# Recognizing a YokE-like PH domain with a nanobody

A surface that mixes exposed hydrocarbon with polar groups poses a problem of balance: a binder must cover the oily side chains while compensating any amide or carboxylate it takes away from water. The site considered here, on a YokE-like PH domain-containing protein from Chloroflexota, spreads this mixture across strands, loops and a helix.

Target sequence: MATSFAETLDQVIVLFQAAFSHPVILRREERPQVAILEMSGDYGLCQVHLREIWRADGSRKYAYYVLNQSNIIVGFDNAADPRALRLKYGKDFVLHRLELIPHYHTEDKSTIELTQEMDCAAFIAWLKNNLPYVSNSGE

Starting nanobody: QVQLQESGGGLVQPGGSLRLSCAASGDISHYVIAGWYRQSPGKQRELVATILGFGGPMHVYSVKGRFTISRENAKNAWYLQMNSLKPEDTGVYYCHALLVNLGASWGQGTQVTVSS

Folding the sequences together gives this model.
């Protein structure tokens, strides 16, 4: 059976709320052709921001940011960034300029590299494996 | 993964100081995080100090005011200065570095023992 937008949104919200302290739903919209979720929360010294956009055609656009003091430490997203497209397609990247392409970047975007596609669970696992942090009480 | 080598651990009396060093293979200007964790007997590894955004705008954090983290790009190294040491600071100290696509790298650990 296909998972509805409402079920998909709720699953991500539950994962986010379990993983991060002080979770906030910044945006939740549900329409027949699109669902949108934005959340923020705390992870040790850092803040995390999640954006998910699901479309009825099965496509998904995402952005997961790890921040400290409003500065991006690392961002994972699949936006059609020309620099990420050039890494994959070289000079032919203009033929693909609307293609969603998984990548990460730093705040100044001087570092950008291709990644595998991520979802919320993968992002949480990546954080915990690579930036272990003993959180304060109240998590 | 890059290779990390700690040095500077040892036995010290309460109130003493130690300076830990971490030397990394290769250029550290592309790291996003570099730091220090410690593990006391029977406890999980915990963060001590970190530099976030190591290759760009730098944000430094230390769990205790007695501990200061710094970096030296020319030597591909970062340091933990520990002052006014207490017996509770006893443990194995690990350096930690993160390159996003390679994942976290950990040193082998250096023992710090604070005892009279």

Structures and binding outcomes alike come from computation, and nothing here has been measured. Numbering is sequential along each chain and follows no antibody convention. Every step edits the parent sequence, the best nanobody up to that point.

## The surface around target Ile73 and Leu131

The first step changes valine 32 to tyrosine, isoleucine 33 to asparagine, leucine 52 to tyrosine and leucine 98 to proline. Predicted affinity decreases sharply, and the edits are dropped. In the parent, binder Ile33 rests on target Leu131, binder Leu52 on target Asn68 and Ile73, and binder Leu98 on the target helix. The variant cannot be placed reliably, and no single edit can be blamed.

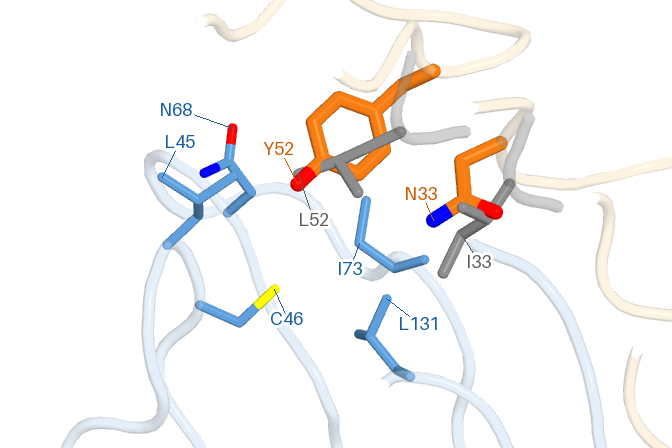
Leucine 52 to tyrosine and isoleucine 33 to asparagine on the earlier pose, with old side chains gray, new ones orange, and target residues including Ile73 and Leu131 blue. Dashes in these pictures mark polar contacts in a single prediction; some don't hold up in repeat predictions, and the text doesn't count them.

Changing leucine 52 to phenylalanine is predicted to boost binding. The ring keeps leucine's contacts with target Asn68 and Ile73 and also reaches target Cys46, suggesting fuller coverage of these strands. Binder Leu98 gains packing on target Leu131, although binder His59 stops packing on target Asn71. This variant becomes the parent sequence.

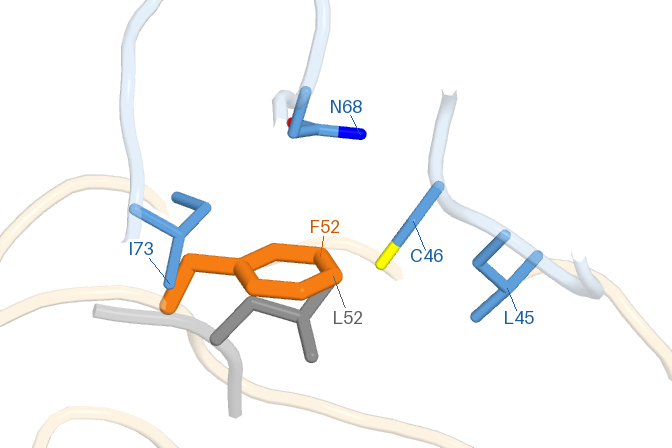
Leucine 52 to phenylalanine beside target Cys46, Asn68 and Ile73.

## The CDR3 face

With histidine 30 to aspartate and valine 100 to tyrosine, the design ranks far lower. Binder His30 only grazes target Thr111, whereas binder Val100 sits against target Val74, Phe76 and Tyr104. A phenol ring may be too bulky there, but no dependable pose emerges to separate this from the effect of the added charge.

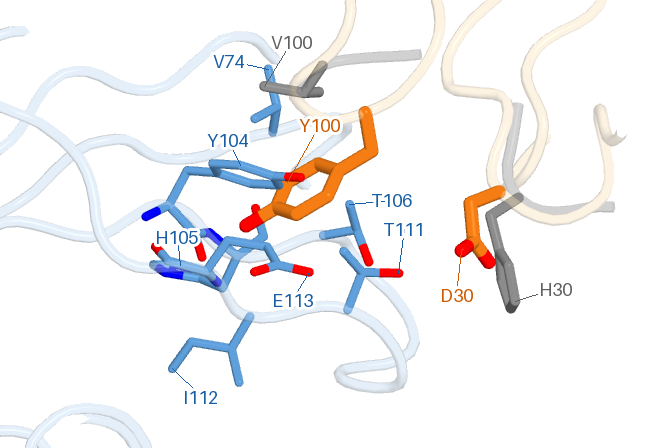
Valine 100 to tyrosine and histidine 30 to aspartate on the earlier pose, near target Val74, Tyr104 and Thr111.

The next step combines phenylalanine 52 to leucine, leucine 98 to lysine, valine 100 to isoleucine and alanine 104 to leucine. It comes out far behind in the prediction, with its placement uncertain. Besides surrendering the useful ring, it puts a charge where binder Leu98 meets target Trp126, Asn130 and Leu131, a largely nonpolar setting that probably suits lysine poorly.

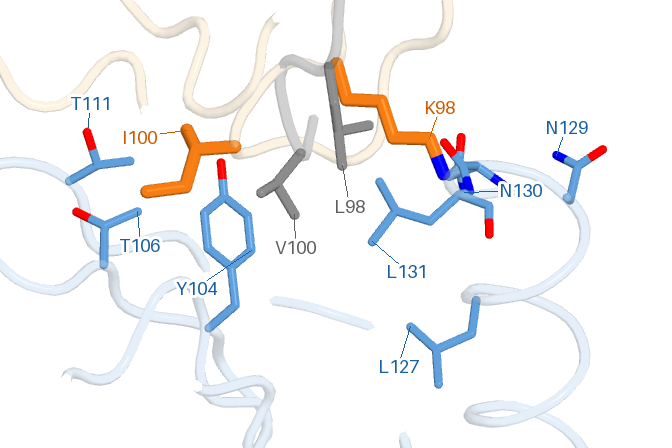
Leucine 98 to lysine and valine 100 to isoleucine on the earlier pose, near target Tyr104, Asn130 and Leu131.

On changing asparagine 101 to threonine, predicted affinity decreases. Threonine still touches target Tyr104 and adds target Glu113, so its own contacts do not explain the decline. Binder Leu98 does lose its packing on target Leu131, which may reflect a less favorable loop shape.

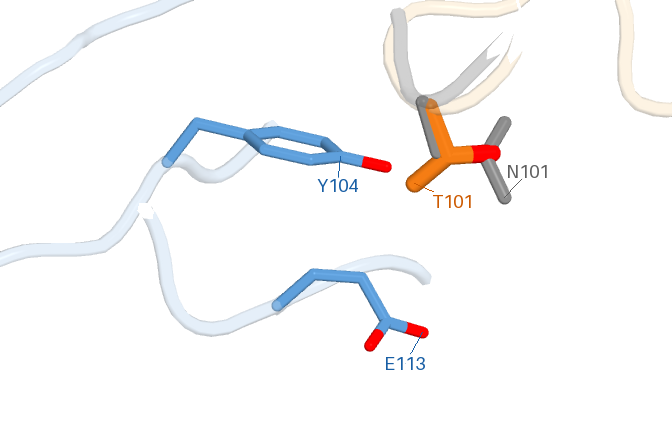
Asparagine 101 to threonine beside target Tyr104 and Glu113.

## Between the target's strands and helix

Isoleucine 33 to threonine, paired with leucine 98 to methionine, is predicted to diminish binding greatly. Both original side chains press on target Leu131, and the variant has no trustworthy pose. A smaller, more polar residue beside a more flexible one plausibly loosens this shared contact.

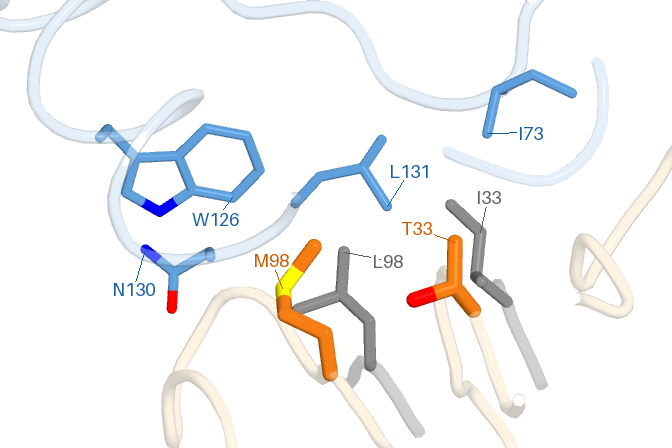
Leucine 98 to methionine and isoleucine 33 to threonine near target Trp126 and Leu131.

With phenylalanine 52 to alanine and histidine 59 to tryptophan, the modelled interface deteriorates severely. Alanine gives up the contacts with target Cys46, Asn68 and Ile73, and the nanobody shifts. Tryptophan reaches target Ile73 where histidine had no stable partner, but apparently cannot stand in for the missing ring.

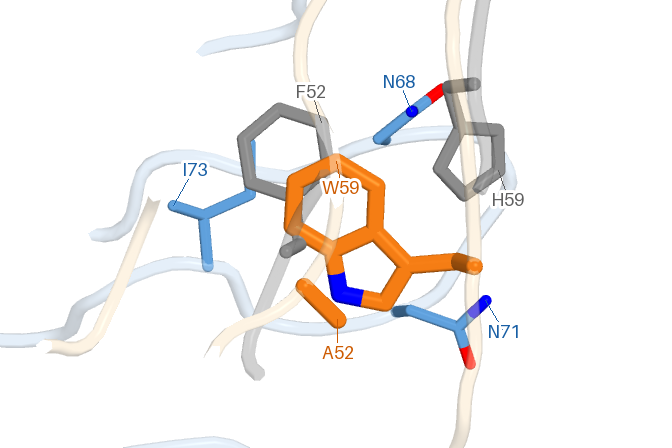
Histidine 59 to tryptophan and phenylalanine 52 to alanine on the new pose, near target Asn68, Asn71 and Ile73.

The single edit isoleucine 33 to arginine ranks far lower. A compact hydrocarbon on target Leu131 gives way to a long, charged side chain, and the binding geometry becomes uncertain. Crowding and the cost of burying a charge are both plausible causes.

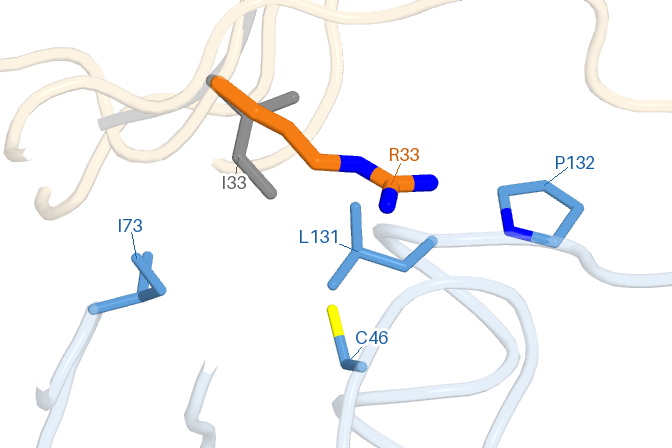
Isoleucine 33 to arginine on the earlier pose, near target Ile73, Leu131 and Pro132.

Changing isoleucine 33 to asparagine, this time alone, also decreases predicted affinity steeply and leaves no reliable pose. Asparagine is no larger than isoleucine, so bulk cannot be the whole explanation. Together, the two single edits suggest that target Leu131 needs a nonpolar partner here.

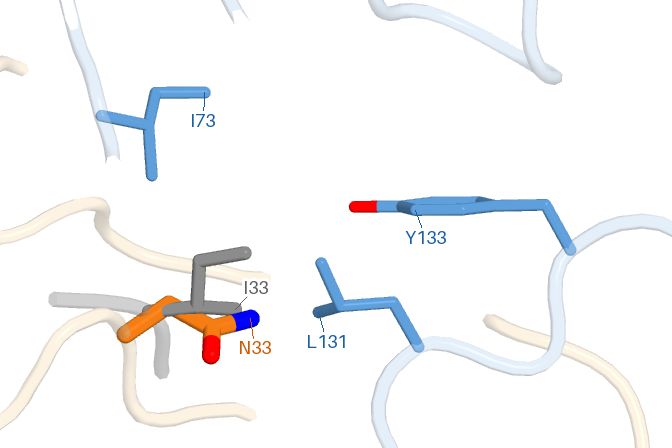
Isoleucine 33 to asparagine beside target Ile73, Leu131 and Tyr133.

## The polar rim

The next step makes phenylalanine 54 to serine, methionine 58 to lysine, valine 100 to lysine and glycine 103 to lysine together. Predicted affinity increases greatly, and all four edits enter the parent sequence.

In a shifted pose, binder Ser54 hydrogen-bonds to target Glu107, replacing a ring that lay against target Asp108. Binder Lys58, where methionine had no lasting contact, packs on target Leu45 and Gln69 and hydrogen-bonds to target Asn68 and the Leu45 backbone. Binder Lys100 forms a salt bridge with target Asp108 and bonds through its backbone to target Tyr104, while binder Leu102 takes over valine's contacts with target Val74 and Phe76. Binder position 103 still only brushes the target. Polarity seems better matched overall, though no edit can be credited alone.

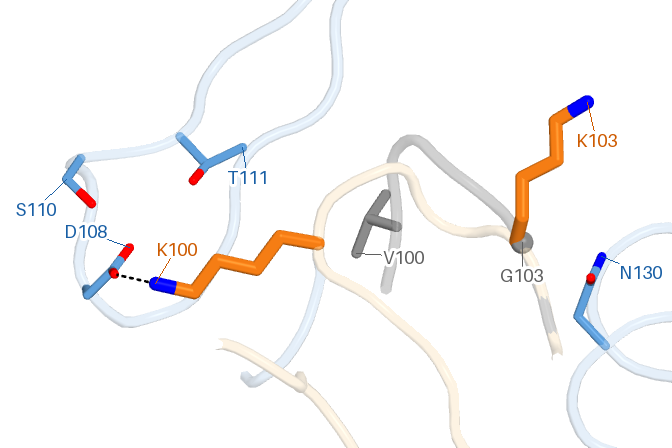
Valine 100 to lysine and glycine 103 to lysine on the new pose, near target Asp108, Thr111 and Asn130.

Histidine 96 to asparagine comes out behind in the prediction. Histidine hydrogen-bonds to the backbone of target Asn130, which the replacement scarcely reaches. Asparagine has suitable polar groups but is probably too short to present them.

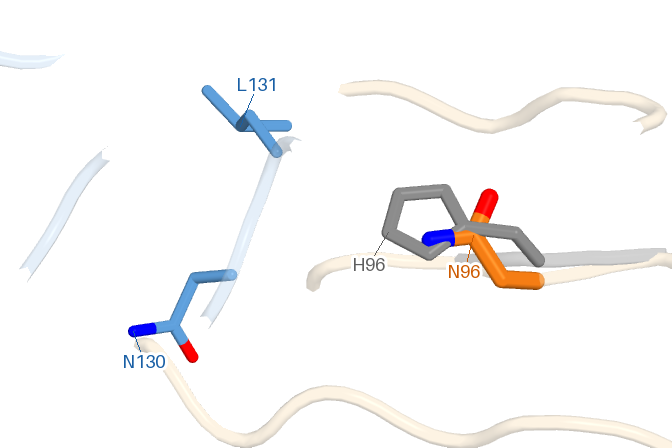
Histidine 96 to asparagine beside target Asn130 and Leu131.

Threonine 50 to valine, with lysine 58 to methionine, is predicted to diminish binding. Either residue at binder position 50 merely skims target Leu45, whereas methionine loses lysine's packing and hydrogen bonds around target Leu45, Asn68 and Gln69. The reversion at 58 is therefore the likelier cause.

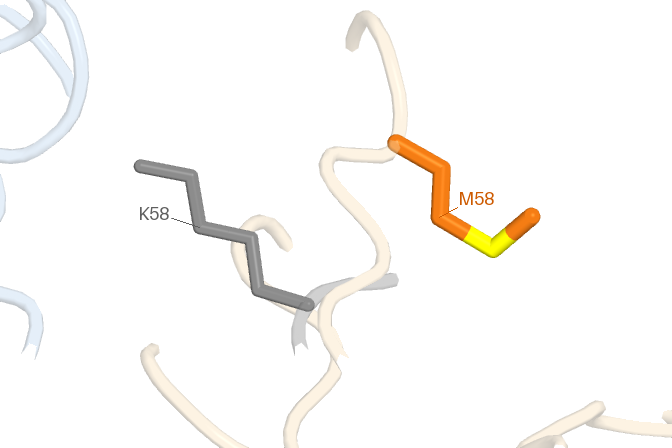
Lysine 58 to methionine on the new pose, with no target residue near enough to be drawn.

## The strand face and its aromatic neighbors

With valine 32 to leucine and glycine 56 to aspartate, the modelled interface improves, and both edits are carried forward. The longer leucine keeps target Ile73 and extends to target Thr106. Aspartate hydrogen-bonds to target Asn68, where glycine had no steady contact. These gains apparently outweigh losses that include the hydrogen bonds from binder Ser54 to target Glu107 and binder Lys58 to target Asn68.

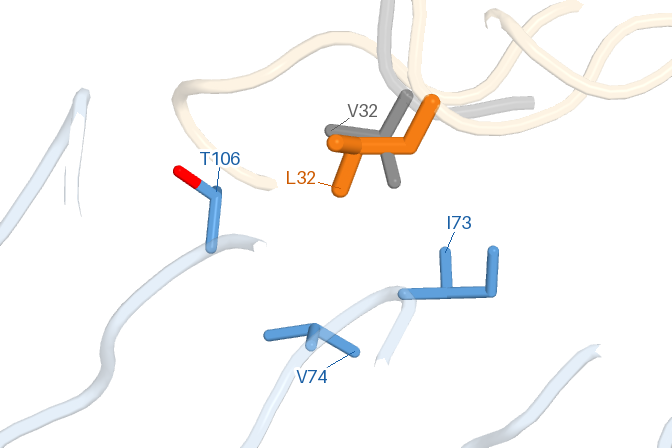
Valine 32 to leucine beside target Ile73, Val74 and Thr106.

A step joining aspartate 56 to glutamate with leucine 102 to tyrosine ranks lower. Glutamate keeps the bond to target Asn68 and adds target Gln69. Tyrosine retains leucine's packing on target Phe76, Tyr104 and Trp126, and its backbone bonds to that tryptophan. The contacts do not explain the decline, a reminder that extra hydrogen bonds need not help.

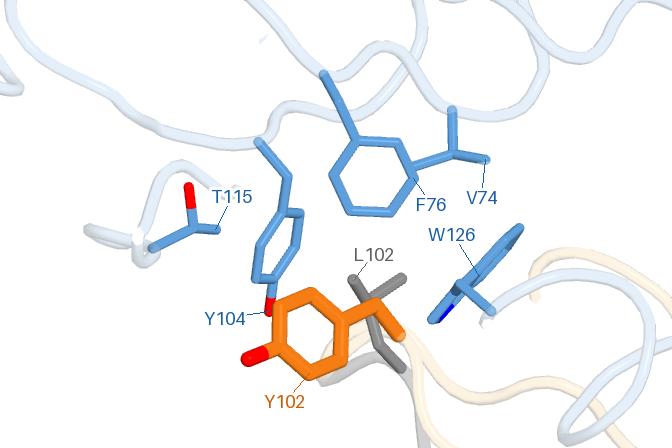
Leucine 102 to tyrosine among target Phe76, Tyr104 and Trp126.

Next come leucine 32 to proline, isoleucine 33 to alanine, leucine 98 to glycine and lysine 100 to glycine. Predicted affinity decreases drastically, with no credible pose. The edits strip away hydrocarbon that covers target Ile73, Thr106, Trp126 and Leu131, and proline and glycine may also disturb the loops.

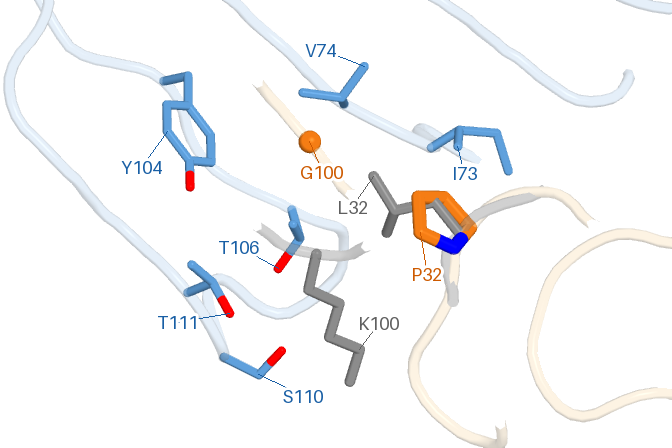
Leucine 32 to proline and lysine 100 to glycine on the earlier pose, near target Ile73, Tyr104 and Thr106.

Isoleucine 33 to leucine, phenylalanine 52 to tyrosine, lysine 100 to phenylalanine and asparagine 101 to proline together come out behind in the prediction. Binder Tyr52 preserves the ring contacts and bonds to the backbone of target Leu45. However, binder Leu33 loses target Ile73, and binder Phe100 trades the backbone bond to target Tyr104 for packing on target Thr111 and Glu113. Proline, like asparagine, hardly touches the target. The individual costs cannot be separated.

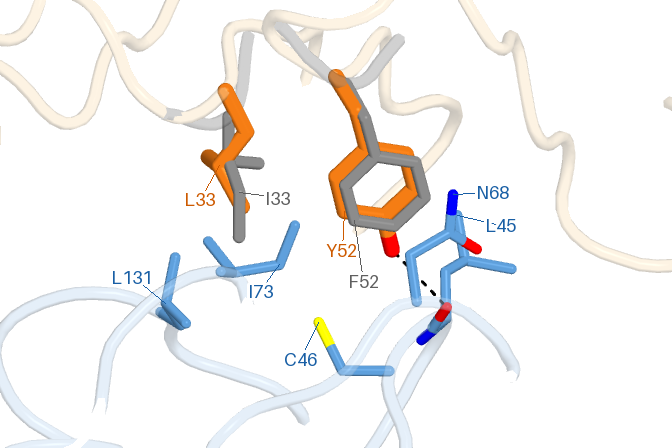
Phenylalanine 52 to tyrosine and isoleucine 33 to leucine near target Leu45, Ile73 and Leu131.

Histidine 30 to lysine, with isoleucine 33 to leucine, leaves predicted affinity essentially unchanged, and the parent sequence stays. Neither residue at binder position 30 engages the target steadily. Leucine loses target Ile73 but keeps target Leu131, consistent with a need for similarly sized hydrocarbon more than an exact shape.

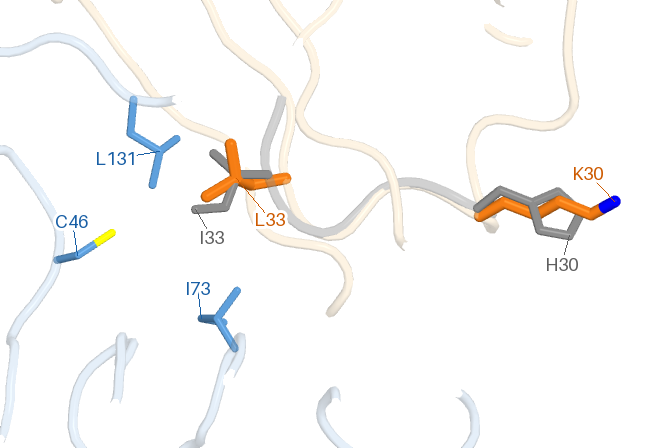
Isoleucine 33 to leucine and histidine 30 to lysine, with target Cys46, Ile73 and Leu131.

With phenylalanine 52 to isoleucine and leucine 102 to methionine, the design ranks lower. Methionine keeps leucine's aromatic partners and adds target Val74, but isoleucine misses target Cys46, and binder Asp56 loses its bond to target Asn68. Removing the ring is the likelier cause, given its earlier advantage over leucine.

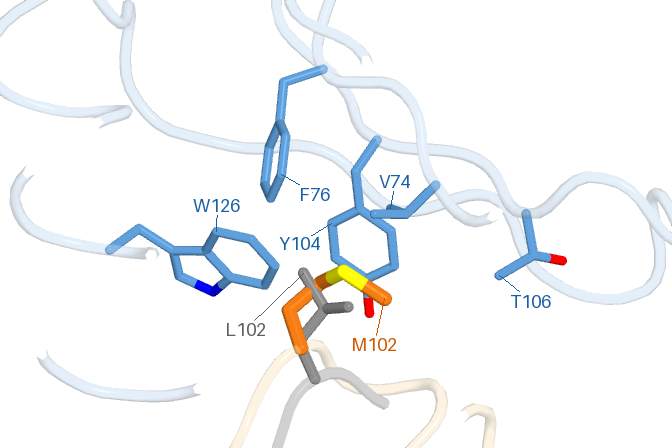
Leucine 102 to methionine among target Val74, Phe76, Tyr104 and Trp126.

## The whole interface

The best design is the parent sequence reached with valine 32 to leucine and glycine 56 to aspartate, which also carries Phe52, Ser54, Lys58, Lys100 and Lys103. It ranks far higher than the start, and its interface is predicted with confidence.

Final nanobody: QVQLQESGGGLVQPGGSLRLSCAASGDISHYLIAGWYRQSPGKQRELVATIFGSGDPKHVYSVKGRFTISRENAKNAWYLQMNSLKPEDTGVYYCHALLKNLKASWGQGTQVTVSS

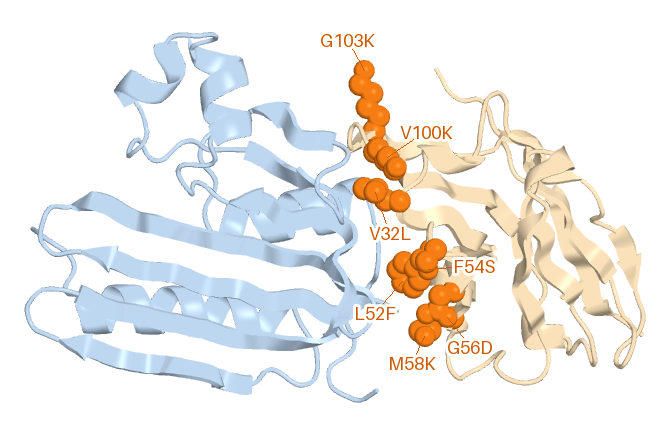
The final complex, with the target pale blue, the binder pale orange and side chains that differ from the start as orange spheres.

The predictions favor a hydrophobic center: isoleucine or leucine at binder position 33 against target Leu131, and phenylalanine at 52 across target Cys46, Asn68 and Ile73. Binder leucines 32, 98 and 102 extend this cover over the strands and helix, although they are edited only in combinations. The unedited framework residues Tyr37, Leu47 and Trp106 meet the target loops around Leu45 and Pro132.

At the rim, the predictions favor polar side chains of suitable reach: binder His96 for the backbone of target Asn130 and, on evidence from grouped edits, binder Asp56 for target Asn68, binder Lys58 beside target Leu45, and binder Lys100 with its backbone bonded to target Tyr104. They disfavor polar or charged residues at binder position 33, loss of the ring at 52, asparagine at 96 and threonine at 101, and every combination that replaces binder Leu98 ranks far lower.